The target is a PadR family transcriptional regulator from Ignisphaera aggregans, possibly just one domain of the protein. Its site combines a helical surface with neighbouring strands and an arginine-rich turn. The binder is an antibody Fv, numbered sequentially along VH and along VL. All structures and outcomes described here are predicted by computation, and none has been measured.

Target sequence: MARKAKYSWLRNLILAILATGSDIHGYIIYKKIENVVGEKWKPSIGTFYRVLVKLREEGLIECYRQNRRNICRITDKGIDYILSNIASHLPKFIGILSEILSAYKQILNSKKMEMPLEIKVKLNRLIEVLSTENHKKFKNS

Starting design: VH: QVQLQESGPGLVAPSQSLSITCTVSGFSLTRYDVNWVRQPPGKGLEWLGMIYLGGKTDYNSALKSRLSISKDNSKSQVFLKMNSLHTDDTARYYCAREFLIPMDYWGQGTTVTVSS VL: DIVLTQSPASLSASVGETVTITCRASGNIDDELAWYQQKQGKSPQLLVYYADSLADGVPSRFSGSGSGTQYSLKINSLQPDDFGSYYCQHLGDPPTFGGGTKLEIK

Backbone model:
Amino acid sequence: MARKAKYSWLRNLILAILATGSDIHGYIIYKKIENVVGEKWKPSIGTFYRVLVKLREEGLIECYRQNRRNICRITDKGIDYILSNIASHLPKFIGILSEILSAYKQILNSKKMEMPLEIKVKLNRLIEVLSTENHKKFKNS
Amino acid sequence: QVQLQESGPGLVAPSQSLSITCTVSGFSLTRYDVNWVRQPPGKGLEWLGMIYLGGKTDYNSALKSRLSISKDNSKSQVFLKMNSLHTDDTARYYCAREFLIPMDYWGQGTTVTVSS
Amino acid sequence: DIVLTQSPASLSASVGETVTITCRASGNIDDELAWYQQKQGKSPQLLVYYADSLADGVPSRFSGSGSGTQYSLKINSLQPDDFGSYYCQHLGDPPTFGGGTKLEIK
Repeated sequence: MARKAKYSWLRNLILAILATGSDIHGYIIYKKIENVVGEKWKPSIGTFYRVLVKLREEGLIECYRQNRRNICRITDKGIDYILSNIASHLPKFIGILSEILSAYKQILNSKKMEMPLEIKVKLNRLIEVLSTENHKKFKNS
Repeated sequence: QVQLQESGPGLVAPSQSLSITCTVSGFSLTRYDVNWVRQPPGKGLEWLGMIYLGGKTDYNSALKSRLSISKDNSKSQVFLKMNSLHTDDTARYYCAREFLIPMDYWGQGTTVTVSS
Repeated sequence: DIVLTQSPASLSASVGETVTITCRASGNIDDELAWYQQKQGKSPQLLVYYADSLADGVPSRFSGSGSGTQYSLKINSLQPDDFGSYYCQHLGDPPTFGGGTKLEIK
């Protein structure tokens, strides 16, 4: 019985990137991952392509070749995977993150330290994502 | 299991044509590209061309006027044809599959000798 | 077309040594490089793809590195089964191969 815990975050991020775009070639997907996780945490290019192979084998993405470049898109099965497997864990993840950030802010304040710029930028991006969706009213959440 | 097997004529006279068949198993030609590569005796590898999973072809520009690659997806076969042979075309000819991961499976190769 | 220059063209080494083979590209190839091993009388086998990723079943004593125009294949603790020829390949359009490096065991 194979476990899929290894690279679970990478699988989810690839699917999310493809779900918010149209057909995207592999280099662009990889650069988007680098922008999200930073140079320190980015996977190797080979690891990235190995994960793409697995996602294609599972039917969560499909890919074709154009001018020797691999272009991929999410399938309906991939969207169902996001809704049933990724989104169902969001309440837990958001809850944990909220508690960690609350504690982190309190510690920084008590030690008279500034929040690092990198963290501020990521938090502002998250706020922007949530504010853009305020054009559509959230249901009783 | 993934396998590729080349089958060719062995000995061919100069000015004649070469036809080699690559028979594949364990994967579909609708999901993988196939490359053709040759290796003259004692020398390095030379890319000849390829057929994309969708059926389009691409060729080594130096050889393009003499090469034709085609396939039959239902028979799991890829075909290489080379015209106007000369002794410099003596080589071992390989087919190799590719998609996302580069040429990860190769055939054993078939030796073609061009000699009078 | 990208030209790949491998060096050395040949080398001899003893079992247990560490060897490094280099591949220089005539222009930036953005890690689009593979390494193949070819044992005498056999077809090539993929060792490394995208500069540093090991193919399935390849022992960890093989490693690839490099960026831009300069790439290397390193073999730690050389084994008798490692001798043969090694080729780098540009993965772009058109795909091109280096001239090869013949590794002989003393």

On the target, the helical surface runs from I45 to R56, and the strands and turn from C63 to N70. Binder residues carry the label VH or VL throughout.

## Candidate 1: VL 93

The edit is D to N at VL position 93, in CDR-L3, where the aspartate rests against target R68. Computed binding goes up sharply, and this becomes the working design.

The asparagine keeps that contact and also lies against target N67, forming a hydrogen bond with it. An amide can donate hydrogen bonds as well as accept them, which may suit this neighbour better than a carboxylate does.

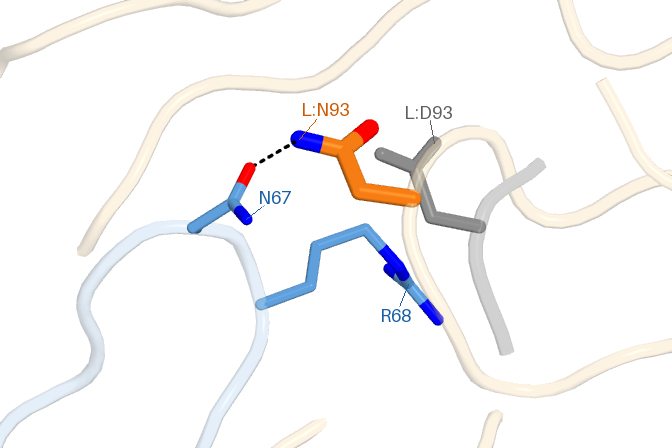
D to N at VL 93 beside target N67 and R68, with the old side chain gray, the new one orange and target residues blue. The close-ups each come from a single predicted structure, whose polar contacts are dashed; the description keeps to bonds found in a majority of the models.

## Candidate 2: VH 31, VL 91 and 93

This candidate combines R to Q at VH position 31, L to I at VL position 91 and N to R at VL position 93. VH R31 touches target R56 despite their like charges and makes a backbone hydrogen bond to it. VL L91 bonds through its backbone to target R68, while VL N93 engages N67 and R68.

The result is a large predicted loss, with no reliable docking geometry. Placing an arginine beside target R68 may be unfavorable, but the edits cannot be judged separately.

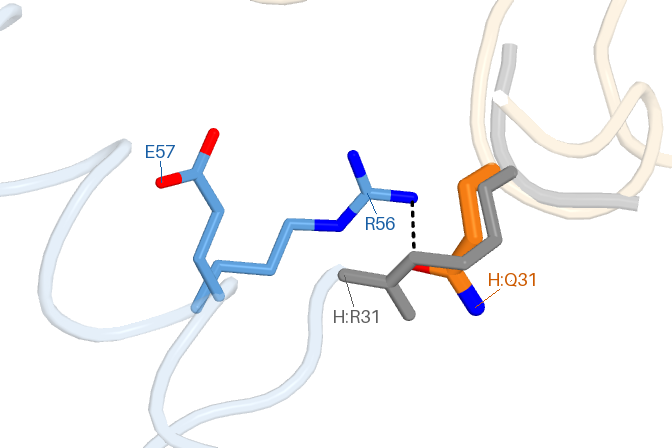
R to Q at VH 31, with target R56 and E57.

## Candidate 3: VH 99 and 100, VL 95

Here the edits are F to P at VH position 99, L to I at VH position 100 and P to S at VL position 95. In CDR-H3, VH F99 lies across target R56 and C63 to R65, and VH L100 meets Y49, L52, V53 and N70. VL P95 sits against target R68.

The candidate badly underperforms in silico, and its placement is uncertain. Adding one proline and removing another could reshape both CDR3 loops, though no single edit can be blamed.

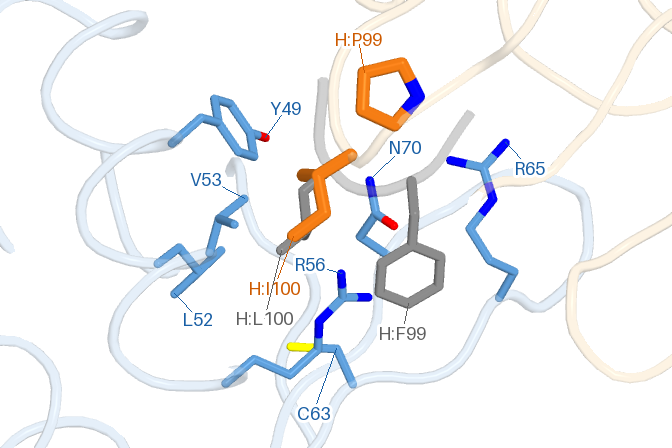
F to P at VH 99 and L to I at VH 100, amid target Y49, V53, R56 and R65.

## Candidate 4: VH 33, VL 54 and 93

The edits are D to E at VH position 33, L to I at VL position 54 and N to D at VL position 93. VH D33 forms a salt bridge with target R65, the VL L54 backbone bonds to R50, and VL N93 contacts N67 and R68.

Computed binding drops steeply. No dependable complex emerges, so contacts cannot explain the drop or divide it among the edits.

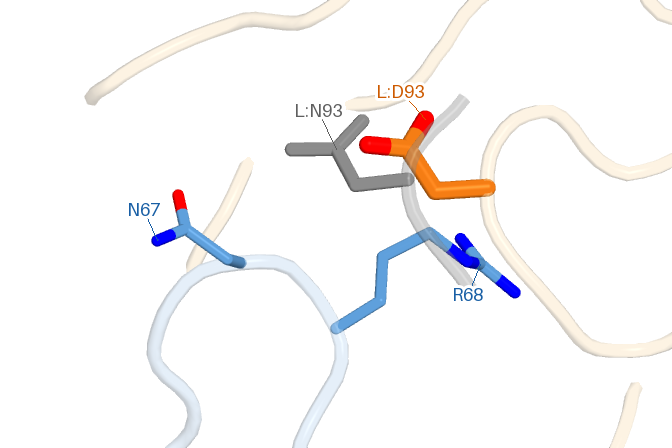
N to D at VL 93, near target N67 and R68.

## Candidate 5: VL 91

The edit is L to A at VL position 91, whose backbone hydrogen-bonds to target R68. This brings a predicted loss.

That bond survives, but the salt bridge from VL E32 to target R69 disappears. The leucine side chain may help hold the surrounding loops in place.

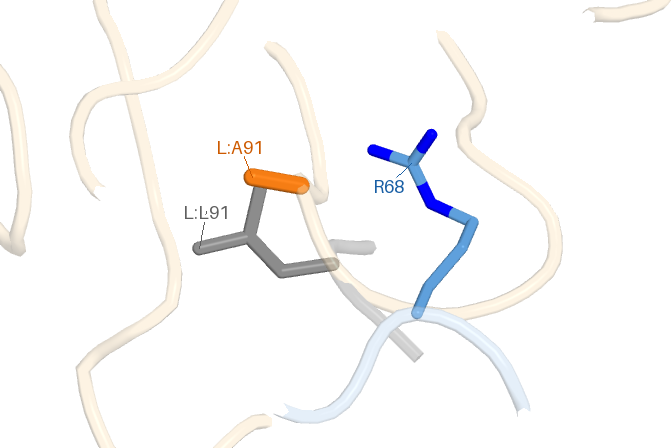
L to A at VL 91, beside target R68.

## Candidate 6: VL 49, 56 and 91

VL takes Y to T at position 49, D to A at position 56 and L to I at position 91. The framework tyrosine covers target G46 and bonds to its backbone, the aspartate pairs with R50, and the leucine backbone bonds to R68.

Computed binding goes down a long way. VL T49 only grazes target I45 and VL A56 hardly reaches R50, while VL I91 keeps its backbone bond. A weakened hold on the helix is a plausible cause, though the edits are confounded.

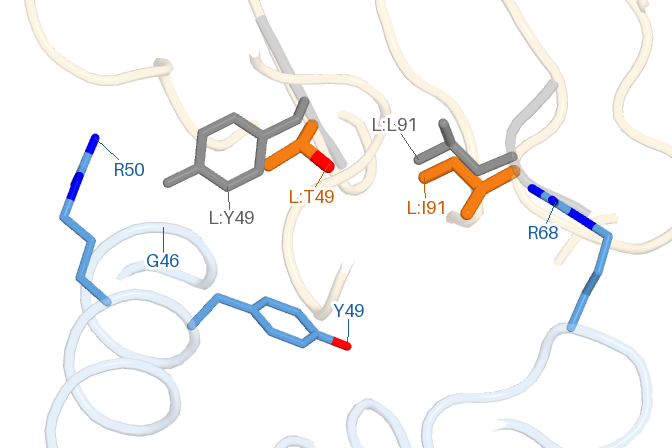
Y to T at VL 49 and L to I at VL 91, with target G46, Y49, R50 and R68.

## Candidate 7: VL 56

The edit is D to Y at VL position 56, where the aspartate makes a salt bridge with target R50. Computed binding is essentially unchanged, and the working design stays.

The tyrosine finds no lasting contact, suggesting that this salt bridge contributes little. By inference, its removal is unlikely to explain candidate 6 alone.

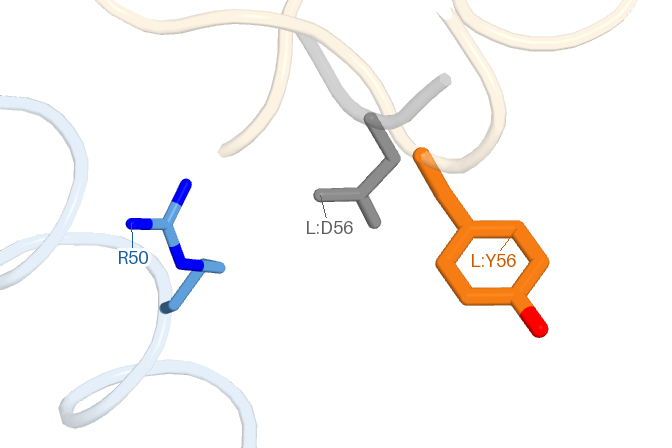
D to Y at VL 56, near target R50.

## Candidate 8: VH 52

This edit is Y to D at VH position 52, in CDR-H2. The tyrosine lies against target R65 and R68 and hydrogen-bonds to the R68 backbone.

A large predicted loss follows, and the Fv has no well-defined placement. Although its charge complements the arginines, aspartate probably cannot replace the ring's reach and broad surface.

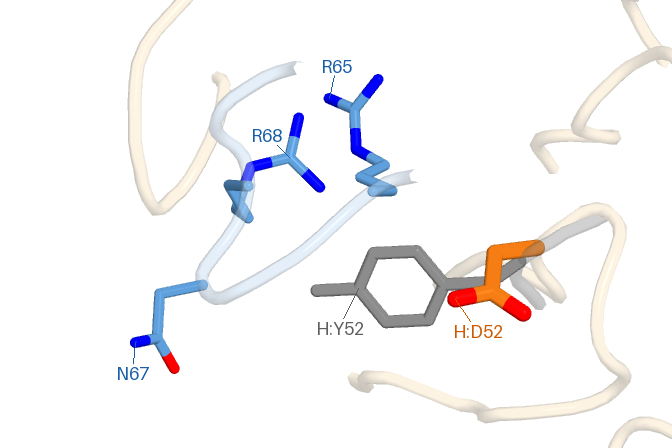
Y to D at VH 52, with target R65, N67 and R68.

## Candidate 9: VL 92

The edit is G to S at VL position 92, another backbone partner of target R68. It underperforms in silico by a wide margin.

With no trustworthy complex to inspect, the reason is uncertain. The loop may need a conformation that favors glycine, or may lack room for a side chain.

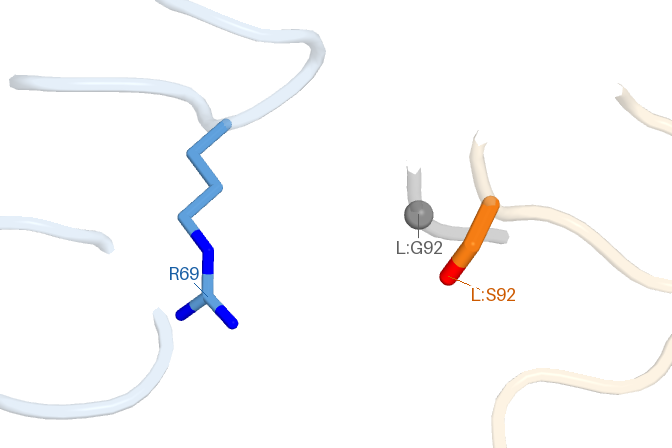
G to S at VL 92, near target R69.

## Candidate 10: VH 52

Next is Y to K at VH position 52, replacing the ring that meets target R65 and R68. Computed binding falls heavily, and the docking is again unresolved.

Lysine may be repelled by the arginines, but since aspartate also fares poorly, losing the tyrosine is the likelier common cause.

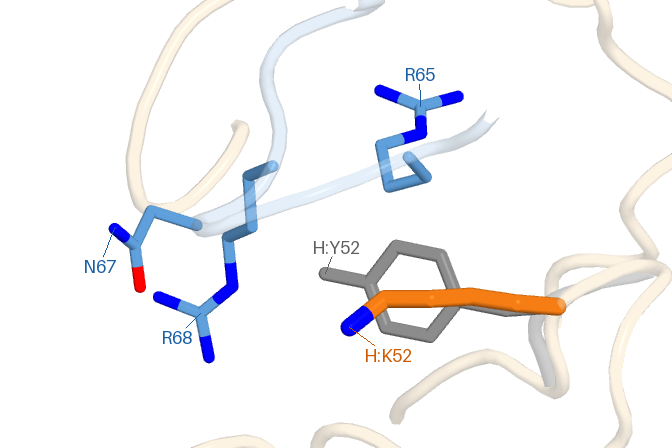
Y to K at VH 52, with target R65, N67 and R68.

## Candidate 11: VL 31

The edit is D to Q at VL position 31, in CDR-L1. The aspartate touches target I45 in the starting design but has no consistent partner in the working design.

This gives a predicted gain and is carried forward. The glutamine merely brushes I45, so contacts explain little. A neutral residue may be easier to accommodate near that hydrophobic side chain.

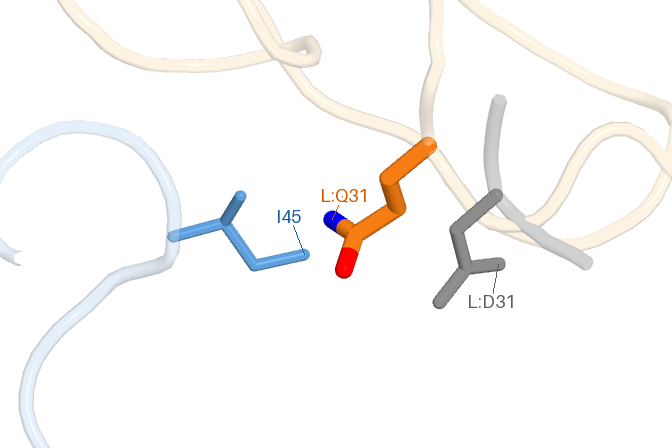
D to Q at VL 31, near target I45.

## Candidate 12: VL 93

The edit is N to D at VL position 93, where the asparagine bonds to target N67 and touches R68. Computed binding goes down.

The aspartate retains only the R68 contact, and VH E98 no longer packs against target R65. This mirrors candidate 1 and supports a role for the amide's bond to N67.

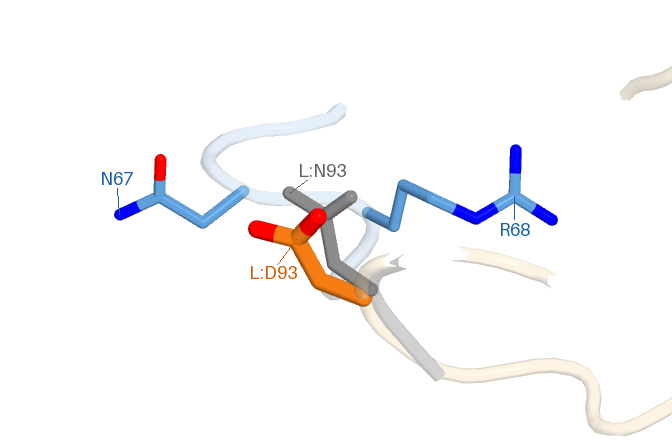
N to D at VL 93, beside target N67 and R68.

## Candidate 13: VH 99, 100 and 101

CDR-H3 takes F to L at VH position 99, L to I at position 100 and I to L at position 101. The phenylalanine covers target R56 and C63 to R65, the leucine meets Y49, L52, V53 and N70, and the isoleucine touches Y49 and V53.

The candidate outperforms the working design in silico and replaces it. VH L99 and L101 keep their predecessors' partners, while VH I100 also reaches target R56 and C63, and its contact with N70 is now a backbone hydrogen bond. Elsewhere, VH N35 bonds to target R68, VH L53 touches Y64 and VH D33 packs against R65. The reshaped hydrophobic loop seems to seat VH more snugly, with credit belonging to the edits as a group.

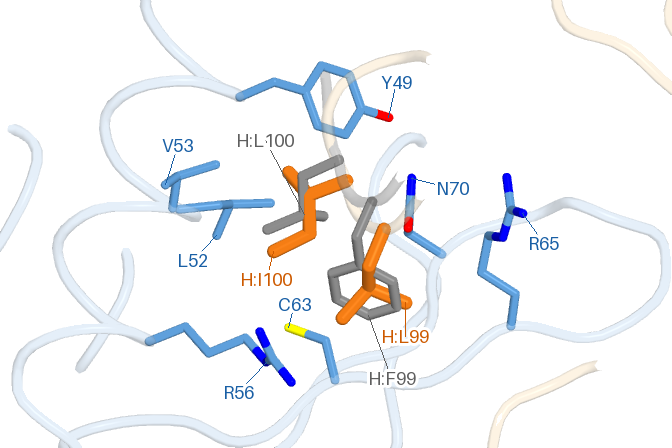
F to L at VH 99 and L to I at VH 100, amid target Y49, V53, R56, C63 and N70.

## Candidate 14: VH 52

The edit is Y to D at VH position 52. In this background, the tyrosine rests on target R65 and R68 and bonds to the backbones of N67 and R68.

The predicted loss is large. Aspartate makes no stable contact, and packing is lost between VH M50 and target R68 and between VL N93 and target N67. The ring apparently helps its neighbours grip the turn.

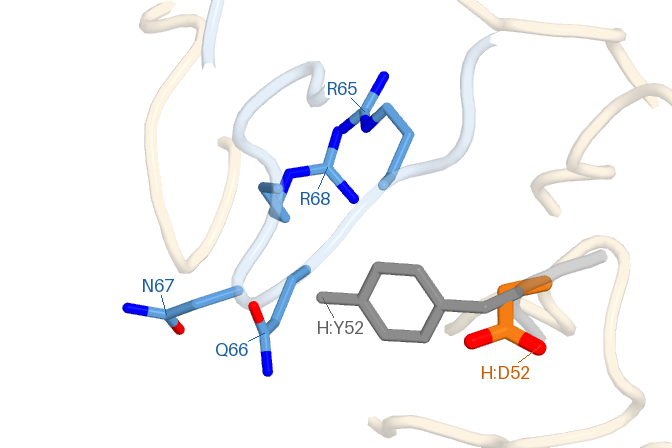
Y to D at VH 52, facing target R65 through R68.

## Candidate 15: VH 52

The edit is Y to K at VH position 52, removing the same ring from target R65, N67 and R68. Computed binding goes down sharply.

Lysine only skims R65 and N67, and the hydrogen bonds from VL L91 to target R68 and from VL N93 to target N67 vanish. Neither charge appears to substitute for the tyrosine's shape and hydrogen bonding.

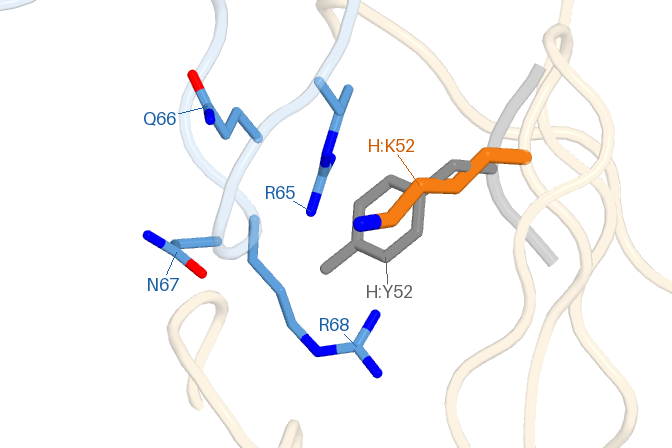
Y to K at VH 52, facing target R65 through R68.

## What the target wants

The best design is candidate 13, carrying VL Q31 and N93 with VH L99, I100 and L101. It far outperforms the starting design in silico, and its interface is modelled with confidence.

Final design: VH: QVQLQESGPGLVAPSQSLSITCTVSGFSLTRYDVNWVRQPPGKGLEWLGMIYLGGKTDYNSALKSRLSISKDNSKSQVFLKMNSLHTDDTARYYCARELILPMDYWGQGTTVTVSS VL: DIVLTQSPASLSASVGETVTITCRASGNIDQELAWYQQKQGKSPQLLVYYADSLADGVPSRFSGSGSGTQYSLKINSLQPDDFGSYYCQHLGNPPTFGGGTKLEIK

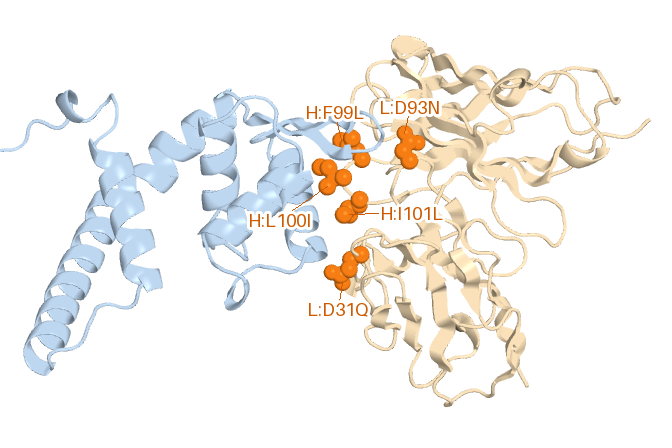
The whole final complex, with the target pale blue, the binder pale orange and side chains that differ from the start as orange spheres.

The predictions favor a close grip on the target's R65 to R69 turn: tyrosine at VH 52, a neutral amide at VL 93, glycine at VL 92 and leucine over alanine at VL 91. Acidic VH D33 and E98 pair with the arginines there, though neither is tested alone.

They also favor aliphatic side chains at VH 99 to 101, covering target Y49, L52, V53 and C63, and glutamine over aspartate at VL 31. VL Y49 on target G46 looks worth keeping, on less direct evidence, while VL 56 tolerates losing its charge. The edits to avoid are a charged replacement for VH Y52, serine at VL 92 and, tentatively, proline changes in the CDR3 loops. Despite the site's positive charge, acids at VH 52 and VL 93 lower computed binding, so fit and hydrogen bonding appear to matter more there than charge.